# Reading an antibody interface with a bacterial cell wall-binding protein

Our target is a cell wall-binding protein from Gammaproteobacteria. The site we are looking at combines a largely hydrophobic helical surface, neighboring strands, and loops bearing several charged side chains.

Here is the target: MKTYAFATLIASIFLLSGCTGEPSEQDIYTAMNKVVEQTNAIVKSIAGKDVPKDALRELKSVKKHDCVKVSDKSYKCNVTAIVDNEKRTAAVTLVKTDDGWQVVDK

And here is the starting antibody Fv: VH: QVQLQQSGPRLVRPSQTLSLTCAISGDSIESLQSAWNWIRQSPSRGLEWLGYTYFFLFWENDYAVSVKSRITVNPDTSRNQFTLQLNSVTPEDTALYYCARWDVESGIDYWGQGTLVTVSS VL: QSALTQPASVSGSPGQSITISCTGTSSDVVDLETVSWYQQHPDKAPKVLLYYVSHRPSGVSSRFSGSKSGNTASLTISGLQAEDQADYHCSSLDKNRRTVFGGGTKLTVL

The predicted pose of the binder on its target:
Amino acid sequence: MKTYAFATLIASIFLLSGCTGEPSEQDIYTAMNKVVEQTNAIVKSIAGKDVPKDALRELKSVKKHDCVKVSDKSYKCNVTAIVDNEKRTAAVTLVKTDDGWQVVDK
Amino acid sequence: QVQLQQSGPRLVRPSQTLSLTCAISGDSIESLQSAWNWIRQSPSRGLEWLGYTYFFLFWENDYAVSVKSRITVNPDTSRNQFTLQLNSVTPEDTALYYCARWDVESGIDYWGQGTLVTVSS
Amino acid sequence: QSALTQPASVSGSPGQSITISCTGTSSDVVDLETVSWYQQHPDKAPKVLLYYVSHRPSGVSSRFSGSKSGNTASLTISGLQAEDQADYHCSSLDKNRRTVFGGGTKLTVL
């Protein structure tokens, strides 16, 4: 227990660095949802107390299909997303930064 | 400072395609806070929104119902510009055409200089 | 048949305050919380005065103010000046987030 727990923890920490270069489905959802939340926050701050529901956007889900590397820290991923209750299949481009994955258009 | 510069022909024959271009300086067409619109103005209909393109997770478009079957608005990210194509024009499409930026923090805040398009034989 | 109704014209004398109305339906047609106002001088593009009812962009005079009550948004111009003579347009988003314009109001400064 004692020795194996320490070795397992140390090995897990070291193996976490240098994981796969491409974003996971959760990484894609998180990056896309940051855009949604940022836009909604701006609308709420400007529109005030009576923000209509139709002025706010919603990302319900993302399904990752495949990704291809675009550059050193950038991937273009085909996804199916439900945005504002509409199903969309398209490519999104993500760049890995120190703060996680960011949506960009390239 | 944002500027929108329009170009395109002023005379188009009936049944042909009206094509206009809007070049953007001082902002990016890829801005997550902006949408890129075409609006026209005529004495009989006043200001009429036609459609937009914008990037929000994906490139998105929407068009006014009255023109939806004939209109396309396309981004050109390499030139930082966007275009209007309106197919099968008639004299009723004669108007002053504007491109305009919608911004989430300011509404439709920058307008191109306008292009008066005449649809006539 | 516009979803936004404006008076065709209004007039006022220098120094007065005037108000231009923009009336929509409270139903599924327009969202007056997204109302914007534009000034348009002859032969010029419209210029934004207000957005989200009452927010004023940098560089727009504080003489322009906006409000909303029920199904009516209002633009108020205080301290009317000769240069305020122009056309004024309201706009709002409909339920599908498409822009709708009012018919416009011609302001005459007497």
């Amino acid at each position: 227990m004692k020795t194996y727990a320490f070795a397992t923890l140390i090995a897990s920490i070291f193996l976490l660095s240098g994981c796969t270069g491409e974003p996971s489905e959760q990484d894609i959802y998180t990056a896309m949802n940051k855009v949604v939340e940022q836009t909604n926050a701006i609308v709420k701050s400007i529109a005030g107390k009576d923000v209509p529901k139709d002025a706010l956007r919603e990302l319900k889900s993302v399904k990752k299909h495949d990704c291809v590397k675009v550059s050193d820290k950038s991937y273009k991923c085909n996804v199916t997303a439900i945005v504002d209750n509409e199903k969309r299949t398209a490519a999104v481009t993500l760049v890995k930064t120190d703060d996680g994955w960011q949506v960009v258009d390239k | 400072q944002v500027q929108l510069q329009q170009s395109g022909p002023r005379l188009v024959r009936p049944s042909q395609t009206l094509s206009l271009t809007c070049a953007i300086s001082g902002d990016s067409i890829e801005s997550l806070q902006s949408a890129w619109n075409w609006i026209r103005q005529s004495p009989s209909r006043g200001l009429e929104w036609l459609g937009y393109t914008y990037f929000f997770l994906f490139w998105e478009n929407d068009y006014a119902v009255s023109v939806k079957s004939r209109i396309t608005v396309n981004p050109d990210t390499s030139r930082n510009q966007f275009t209007l194509q309106l197919n099968s024009v008639t004299p009723e499409d004669t108007a002053l055409y504007y491109c305009a930026r919608w911004d989430v923090e300011s509404g439709i805040d920058y307008w191109g200089q306008g292009t008066l398009v005449t649809v006539s034989s | 048949q516009s979803a936004l109704t404006q008076p065709a014209s209004v007039s006022g004398s220098p120094g007065q305050s005037i108000t231009i109305s923009c009336t929509g339906t409270s139903s599924d047609v327009v969202d007056l919380e997204t109302v914007s106002w534009y000034q348009q001088h002859p032969d010029k593009a419209p210029k934004v005065l207000l957005y989200y009812v009452s927010h004023r962009p940098s560089g727009v005079s504080s003489r322009f103010s906006g409000s909303k009550s029920g199904n009516t948004a209002s633009l108020t111009i205080s301290g009317l000046q000769a240069e305020d003579q122009a056309d004024y347009h309201c706009s709002s988003l409909d339920k599908n987030r498409r822009t709708v314009f009012g018919g416009g109001t011609k302001l005459t400064v007497l």

Every structure and every shift in binding that follows comes from a computational prediction, with nothing measured. Residues are numbered sequentially along each chain, rather than by an antibody scheme. We compare each mutant with the current lead, initially the starting design.

## The heavy-chain loops and their light-chain neighbors

We begin with heavy-chain W59I and E105A. The tryptophan lies against target D105 and hydrogen-bonds to it, while the glutamate rests on target I42 and I46. This mutant is predicted to bind better and becomes the current lead. The backbone of I59 hydrogen-bonds to target R88, A105 only grazes the isoleucines, and light-chain Y52 gains target V43 and P52. Taking a charge off a hydrophobic surface may help, but we cannot divide the credit between the changes.

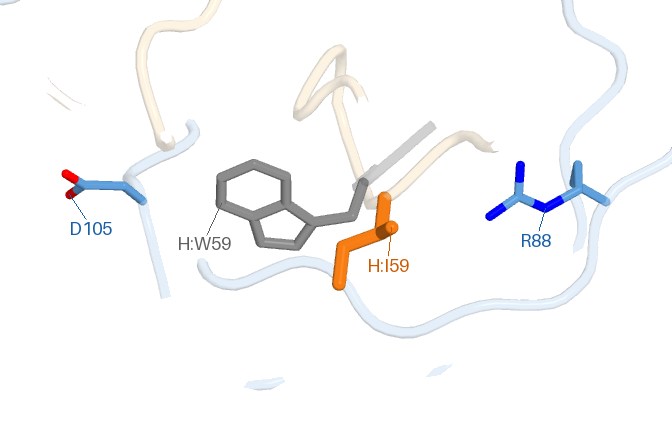
Heavy-chain W59I beside target R88 and D105, with the old side chain gray, the new one orange and target residues blue. In every panel, a dashed line is a polar contact in that particular model; some don't hold up in repeat predictions, and the text doesn't count them.

Next come heavy-chain F56M and light-chain H55M. The phenylalanine sits against target V35, V36, T39 and R57, and the histidine against target I46. Computed binding goes down. M56 keeps only V36 and R57, and M55 scarcely reaches the target. Either flexible chain may be a poor substitute for a flat ring.

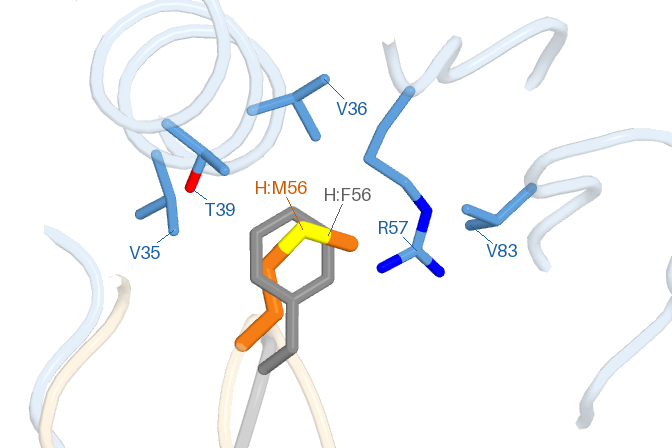
Heavy-chain F56M with target V35, V36, T39 and R57.

Now consider light-chain R97F. The arginine forms a salt bridge with target D84, hydrogen-bonds to the backbone of target D54, and lies against target R57 despite their like charges. The change is computed to be unfavorable. Phenylalanine merely brushes D54 and R57, suggesting that the polar bonds are worth more than relief from repulsion.

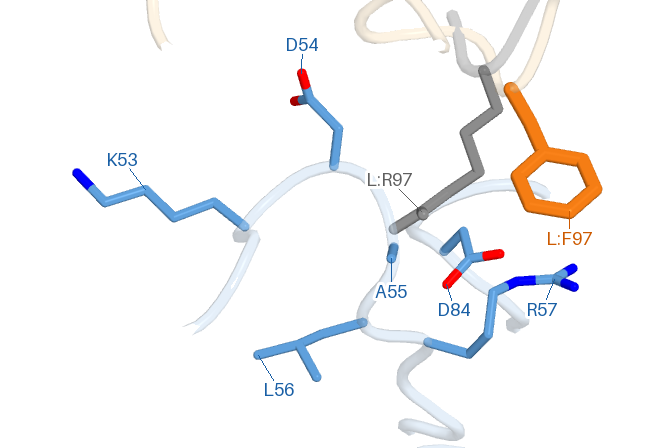
Light-chain R97F with target D54, R57 and D84.

What about heavy-chain F56N with E60D? The ring spans target V35, V36, T39 and R57, and the glutamate pairs with that same arginine. This mutant is predicted to bind far worse. No reliable bound arrangement emerges, so we have no new contacts to read. Lost hydrophobic surface and a shorter reach for the acid are both plausible causes.

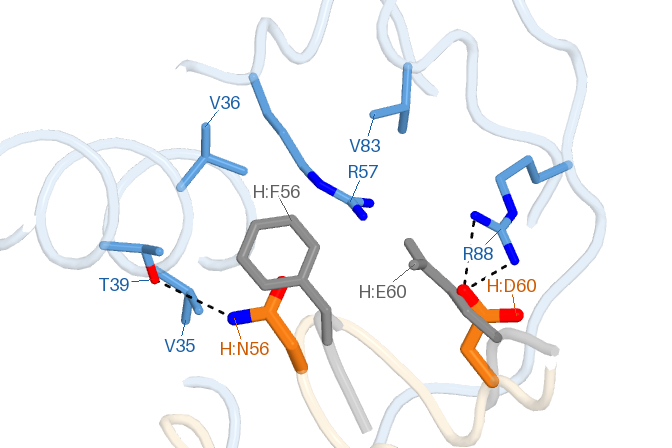
Heavy-chain F56N and E60D with target V35, V36, T39, R57 and R88.

Heavy-chain Y54F removes the hydroxyl from a ring that only skims target R57. The change is predicted to be tolerated, with no clear gain, so we keep tyrosine. Phenylalanine skims R57 too, and the hydroxyl probably contributes little.

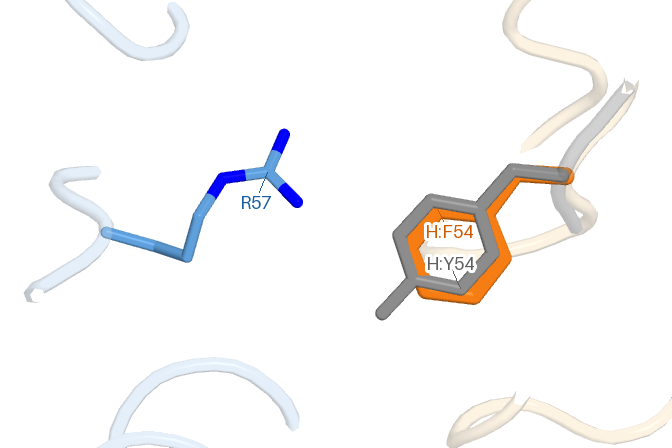
Heavy-chain Y54F beside target R57.

Light-chain R97S puts a small polar group in place of the arginine that reaches target D54, R57 and D84. It is predicted to diminish binding. Serine retains just a faint touch on D54, apparently being too short to bridge these partners.

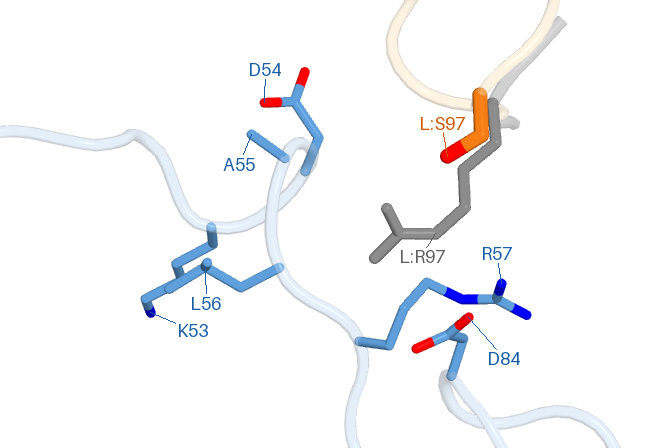
Light-chain R97S with target D54, R57 and D84.

## The helical face and the adjoining loop

Here we pair heavy-chain L32V with light-chain Y52R. The leucine touches target V35, while the tyrosine covers target V43, I46, P52 and A55. The pair is computed to be unfavorable. V32 hardly reaches the helix, R52 keeps only I46, and light-chain E33, T34 and Y51 lose contacts too. Thinner hydrophobic packing is a likely cause, though either change could be responsible.

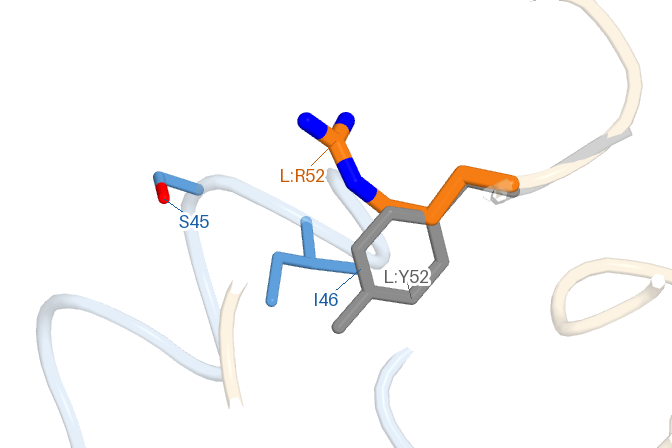
Light-chain Y52R near target S45 and I46, with the old binder overlaid on the new pose.

Heavy-chain L57Q replaces a leucine nestled against target M32 and V35. Computed binding goes down sharply, and the antibody cannot be placed with confidence. Presumably a polar amide cannot supply the hydrophobic packing this patch favors.

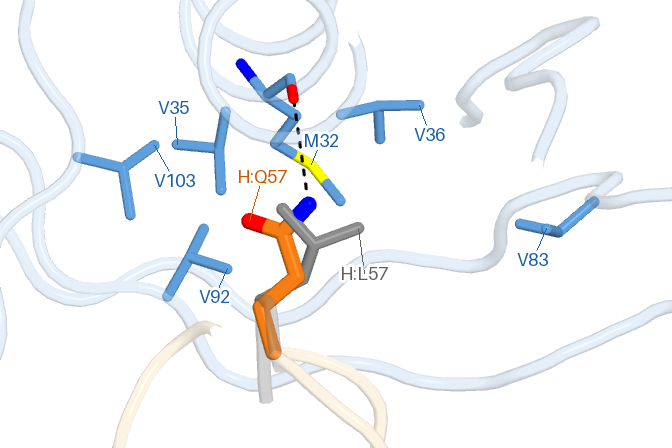
Heavy-chain L57Q with target M32, V35 and V83.

With light-chain R97Y, we again replace the arginine contacting target D54, R57 and D84. The mutant is predicted to bind worse. Tyrosine rests on R57 and D84 and hydrogen-bonds to the backbone of target L56, but forms no salt bridge. Phenylalanine and serine lack that bridge too, which points to a role for the positive charge.

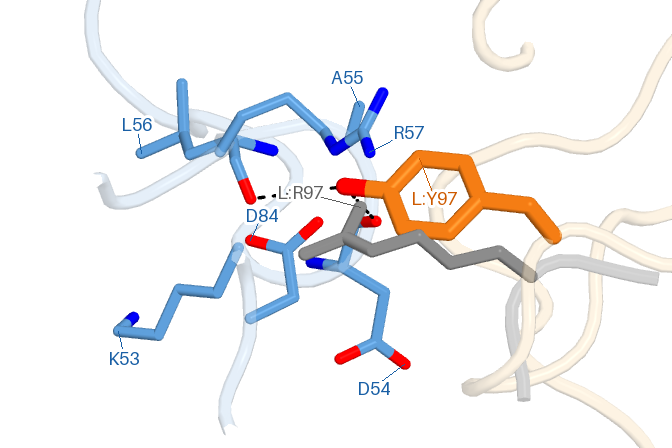
Light-chain R97Y with target D54, L56, R57 and D84.

Light-chain D31Y changes an aspartate lying close to another acid, target D54. It is predicted to boost binding, and we carry it into the current lead. Tyrosine settles against target P52, D54 and A55 and hydrogen-bonds to the D54 backbone. Trading repulsion for packing and a hydrogen bond seems to outweigh some lost light-chain contacts elsewhere.

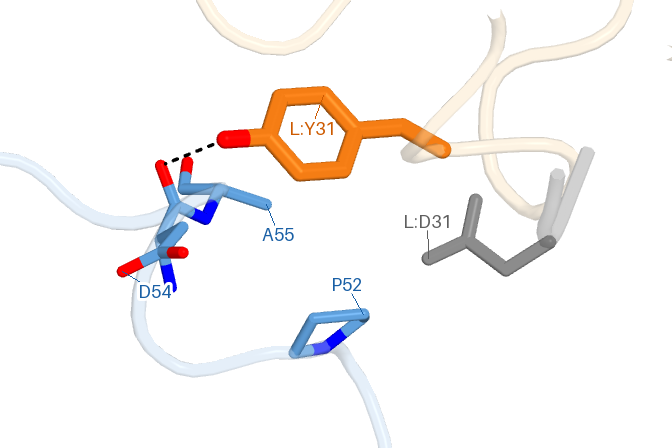
Light-chain D31Y near target P52, D54 and A55, with the old binder overlaid on the new pose.

## The heavy chain between helix and strands

Heavy-chain F56L substitutes a branched hydrophobe for the ring, which now contacts target V36, T39 and R57. The change is predicted to be severely damaging. Leucine holds only R57, and heavy-chain I59 loses its backbone bond to target R88. Being hydrophobic appears insufficient here: the ring's shape and reach probably let it span helix and arginine together.

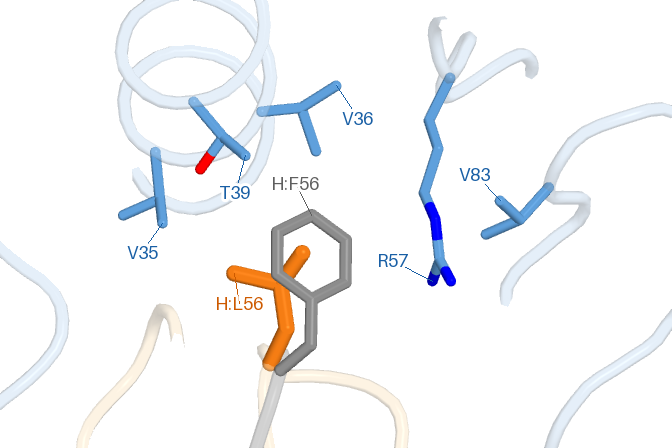
Heavy-chain F56L with target V35, V36, T39 and R57.

Now take heavy-chain F56Y with light-chain Y52Q. The phenylalanine meets target V36, T39 and R57, and the light-chain tyrosine meets target I46 and A47. This mutant is predicted to bind much worse, and no dependable complex results. The added hydroxyl may crowd a snug site, or glutamine may give up useful packing; the pair cannot tell us which.

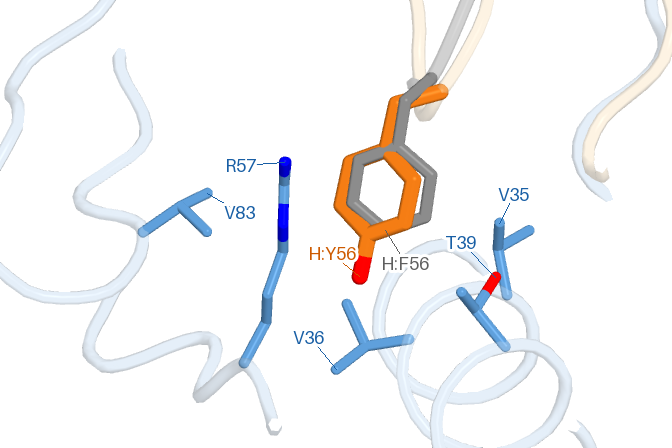
Heavy-chain F56Y with target V35, V36, T39 and R57.

Heavy-chain F58L alters a ring touching target M32, V79, A81, R88, A90 and A91. Computed binding stays about level, and the current lead stands. Leucine keeps only R88 and A90, while heavy-chain S28 picks up target K106. The ring seems to contribute less than its broad footprint suggests.

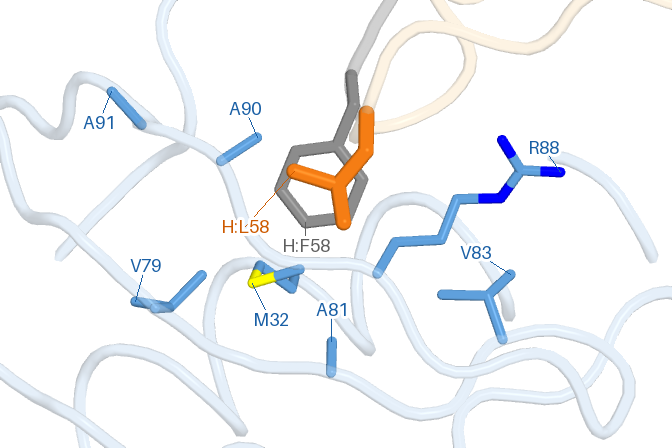
Heavy-chain F58L with target M32, V79, A81, R88, A90 and A91.

Next door, heavy-chain L57A trims the leucine lying on target M32, V35 and V83. This is computed to be strongly unfavorable. Alanine makes only glancing contacts. Together with the glutamine result, that suggests a need for both bulk and nonpolar character.

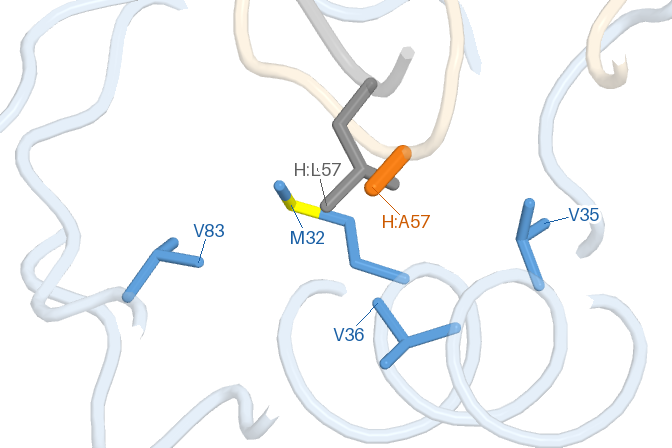
Heavy-chain L57A with target M32, V35, V36 and V83.

Heavy-chain F58D puts an acid where the ring meets target M32 and the strands around A81 and A90. It is predicted to be tolerated, without a clear advantage, so phenylalanine stays. Aspartate touches A90 and hydrogen-bonds to the backbone of target A91. Target R88 loses its bond to heavy-chain I59 but gains one to the heavy-chain F56 backbone, plus a salt bridge with heavy-chain E60. These polar contacts may offset the lost packing.

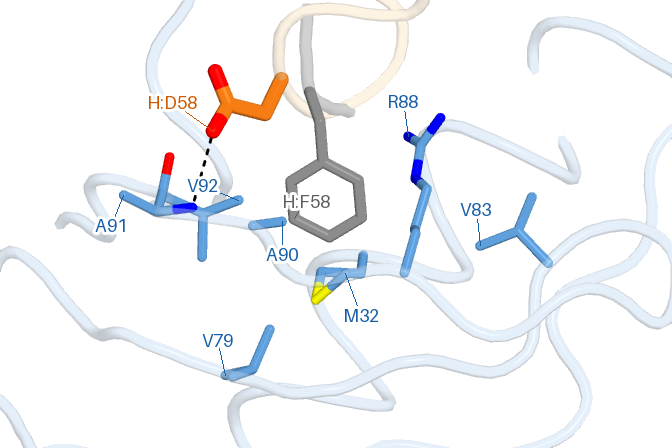
Heavy-chain F58D with target M32, R88, A90 and A91.

## CDR-H1 and CDR-L1

Heavy-chain S31T adds a methyl group to a serine in marginal contact with target D105. The mutant is predicted to bind worse. Threonine has no consistent partner on the target, and the contacts do not explain the decline.

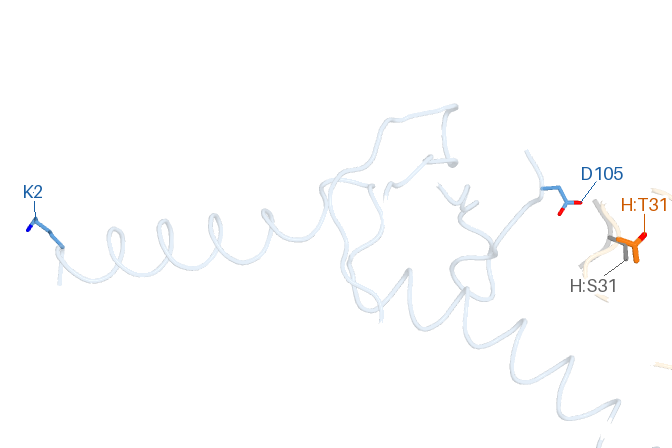
Heavy-chain S31T with target K2 and D105.

Light-chain E33F replaces a glutamate resting on target P52. Computed binding goes up, and the change joins the current lead. The ring reaches target V43, A47, V51, P52 and A55, a nonpolar patch that likely suits it better than a carboxylate. Elsewhere, heavy-chain E60 gains a salt bridge with target R88, and light-chain R97 a hydrogen bond to the target A55 backbone.

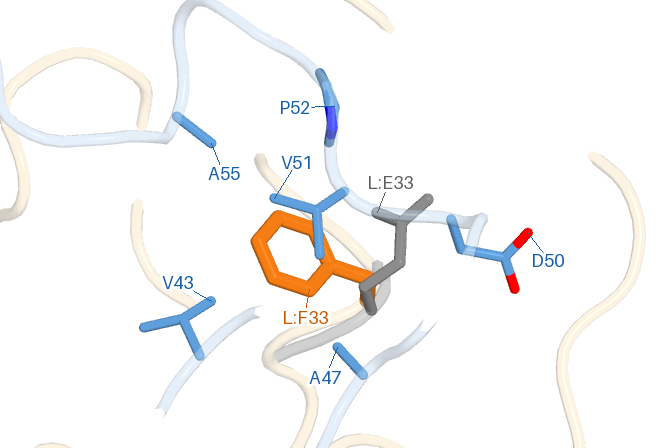
Light-chain E33F with target V43, A47, V51, P52 and A55.

Light-chain Y31I exchanges the tyrosine that lies on target D54 and A55 and hydrogen-bonds to the D54 backbone. It is predicted to diminish binding, so tyrosine stays. Isoleucine touches both residues but cannot make that bond, and light-chain F33 loses target V43 and A55. Tyrosine therefore seems to offer more than the absence of a negative charge.

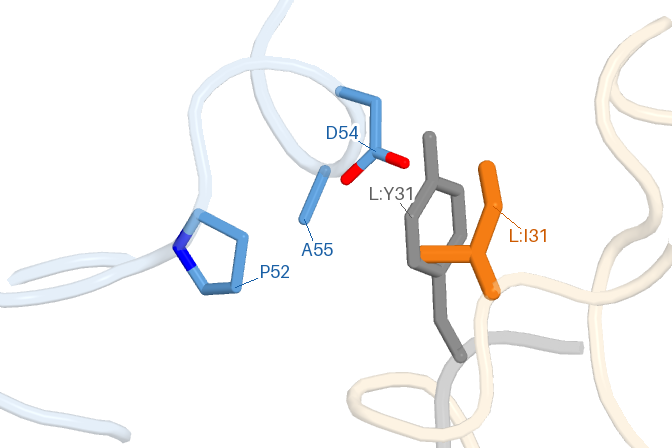
Light-chain Y31I with target P52, D54 and A55.

## The interface as a whole

The best design carries heavy-chain W59I and E105A with light-chain D31Y and E33F, and it is predicted to bind far better than the start.

Here is its sequence: VH: QVQLQQSGPRLVRPSQTLSLTCAISGDSIESLQSAWNWIRQSPSRGLEWLGYTYFFLFIENDYAVSVKSRITVNPDTSRNQFTLQLNSVTPEDTALYYCARWDVASGIDYWGQGTLVTVSS VL: QSALTQPASVSGSPGQSITISCTGTSSDVVYLFTVSWYQQHPDKAPKVLLYYVSHRPSGVSSRFSGSKSGNTASLTISGLQAEDQADYHCSSLDKNRRTVFGGGTKLTVL

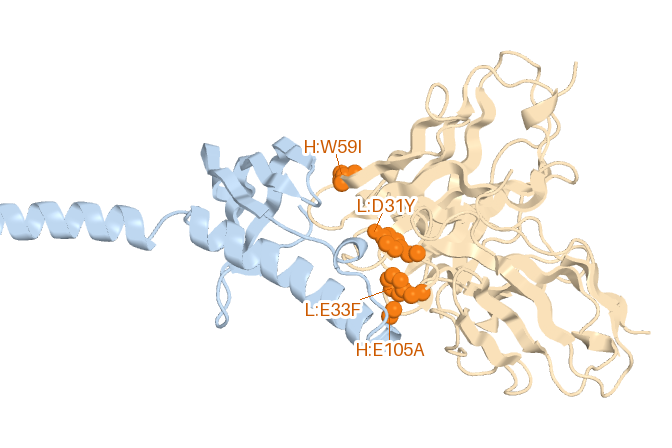
The whole final complex, with the target pale blue, the antibody pale orange and side chains that differ from the start as orange spheres.

So what does this target want? On the heavy chain, the predictions favor phenylalanine at 56, spanning the target helix and R57, and a substantial hydrophobe, leucine, at 57 against target M32, V35 and V83. Every large predicted loss involves one of these positions. Heavy-chain 58 accepts leucine or aspartate, and 54 can spare its hydroxyl, while 31 prefers serine to threonine. Heavy-chain I59 and A105 are favored as a pair.

On the light chain, the predictions favor tyrosine at 31 to bond with the target D54 backbone, phenylalanine at 33 to cover the patch around target P52, and arginine at 97 to pair with target D84. Light-chain Y52 and H55 on target I46, and heavy-chain E60 between target R57 and R88, look worth keeping, though none is tested alone.

The predictions argue against acids beside target D54 or on the neighboring nonpolar patch, neutral replacements for light-chain R97, and smaller or more polar side chains at heavy-chain 56 and 57.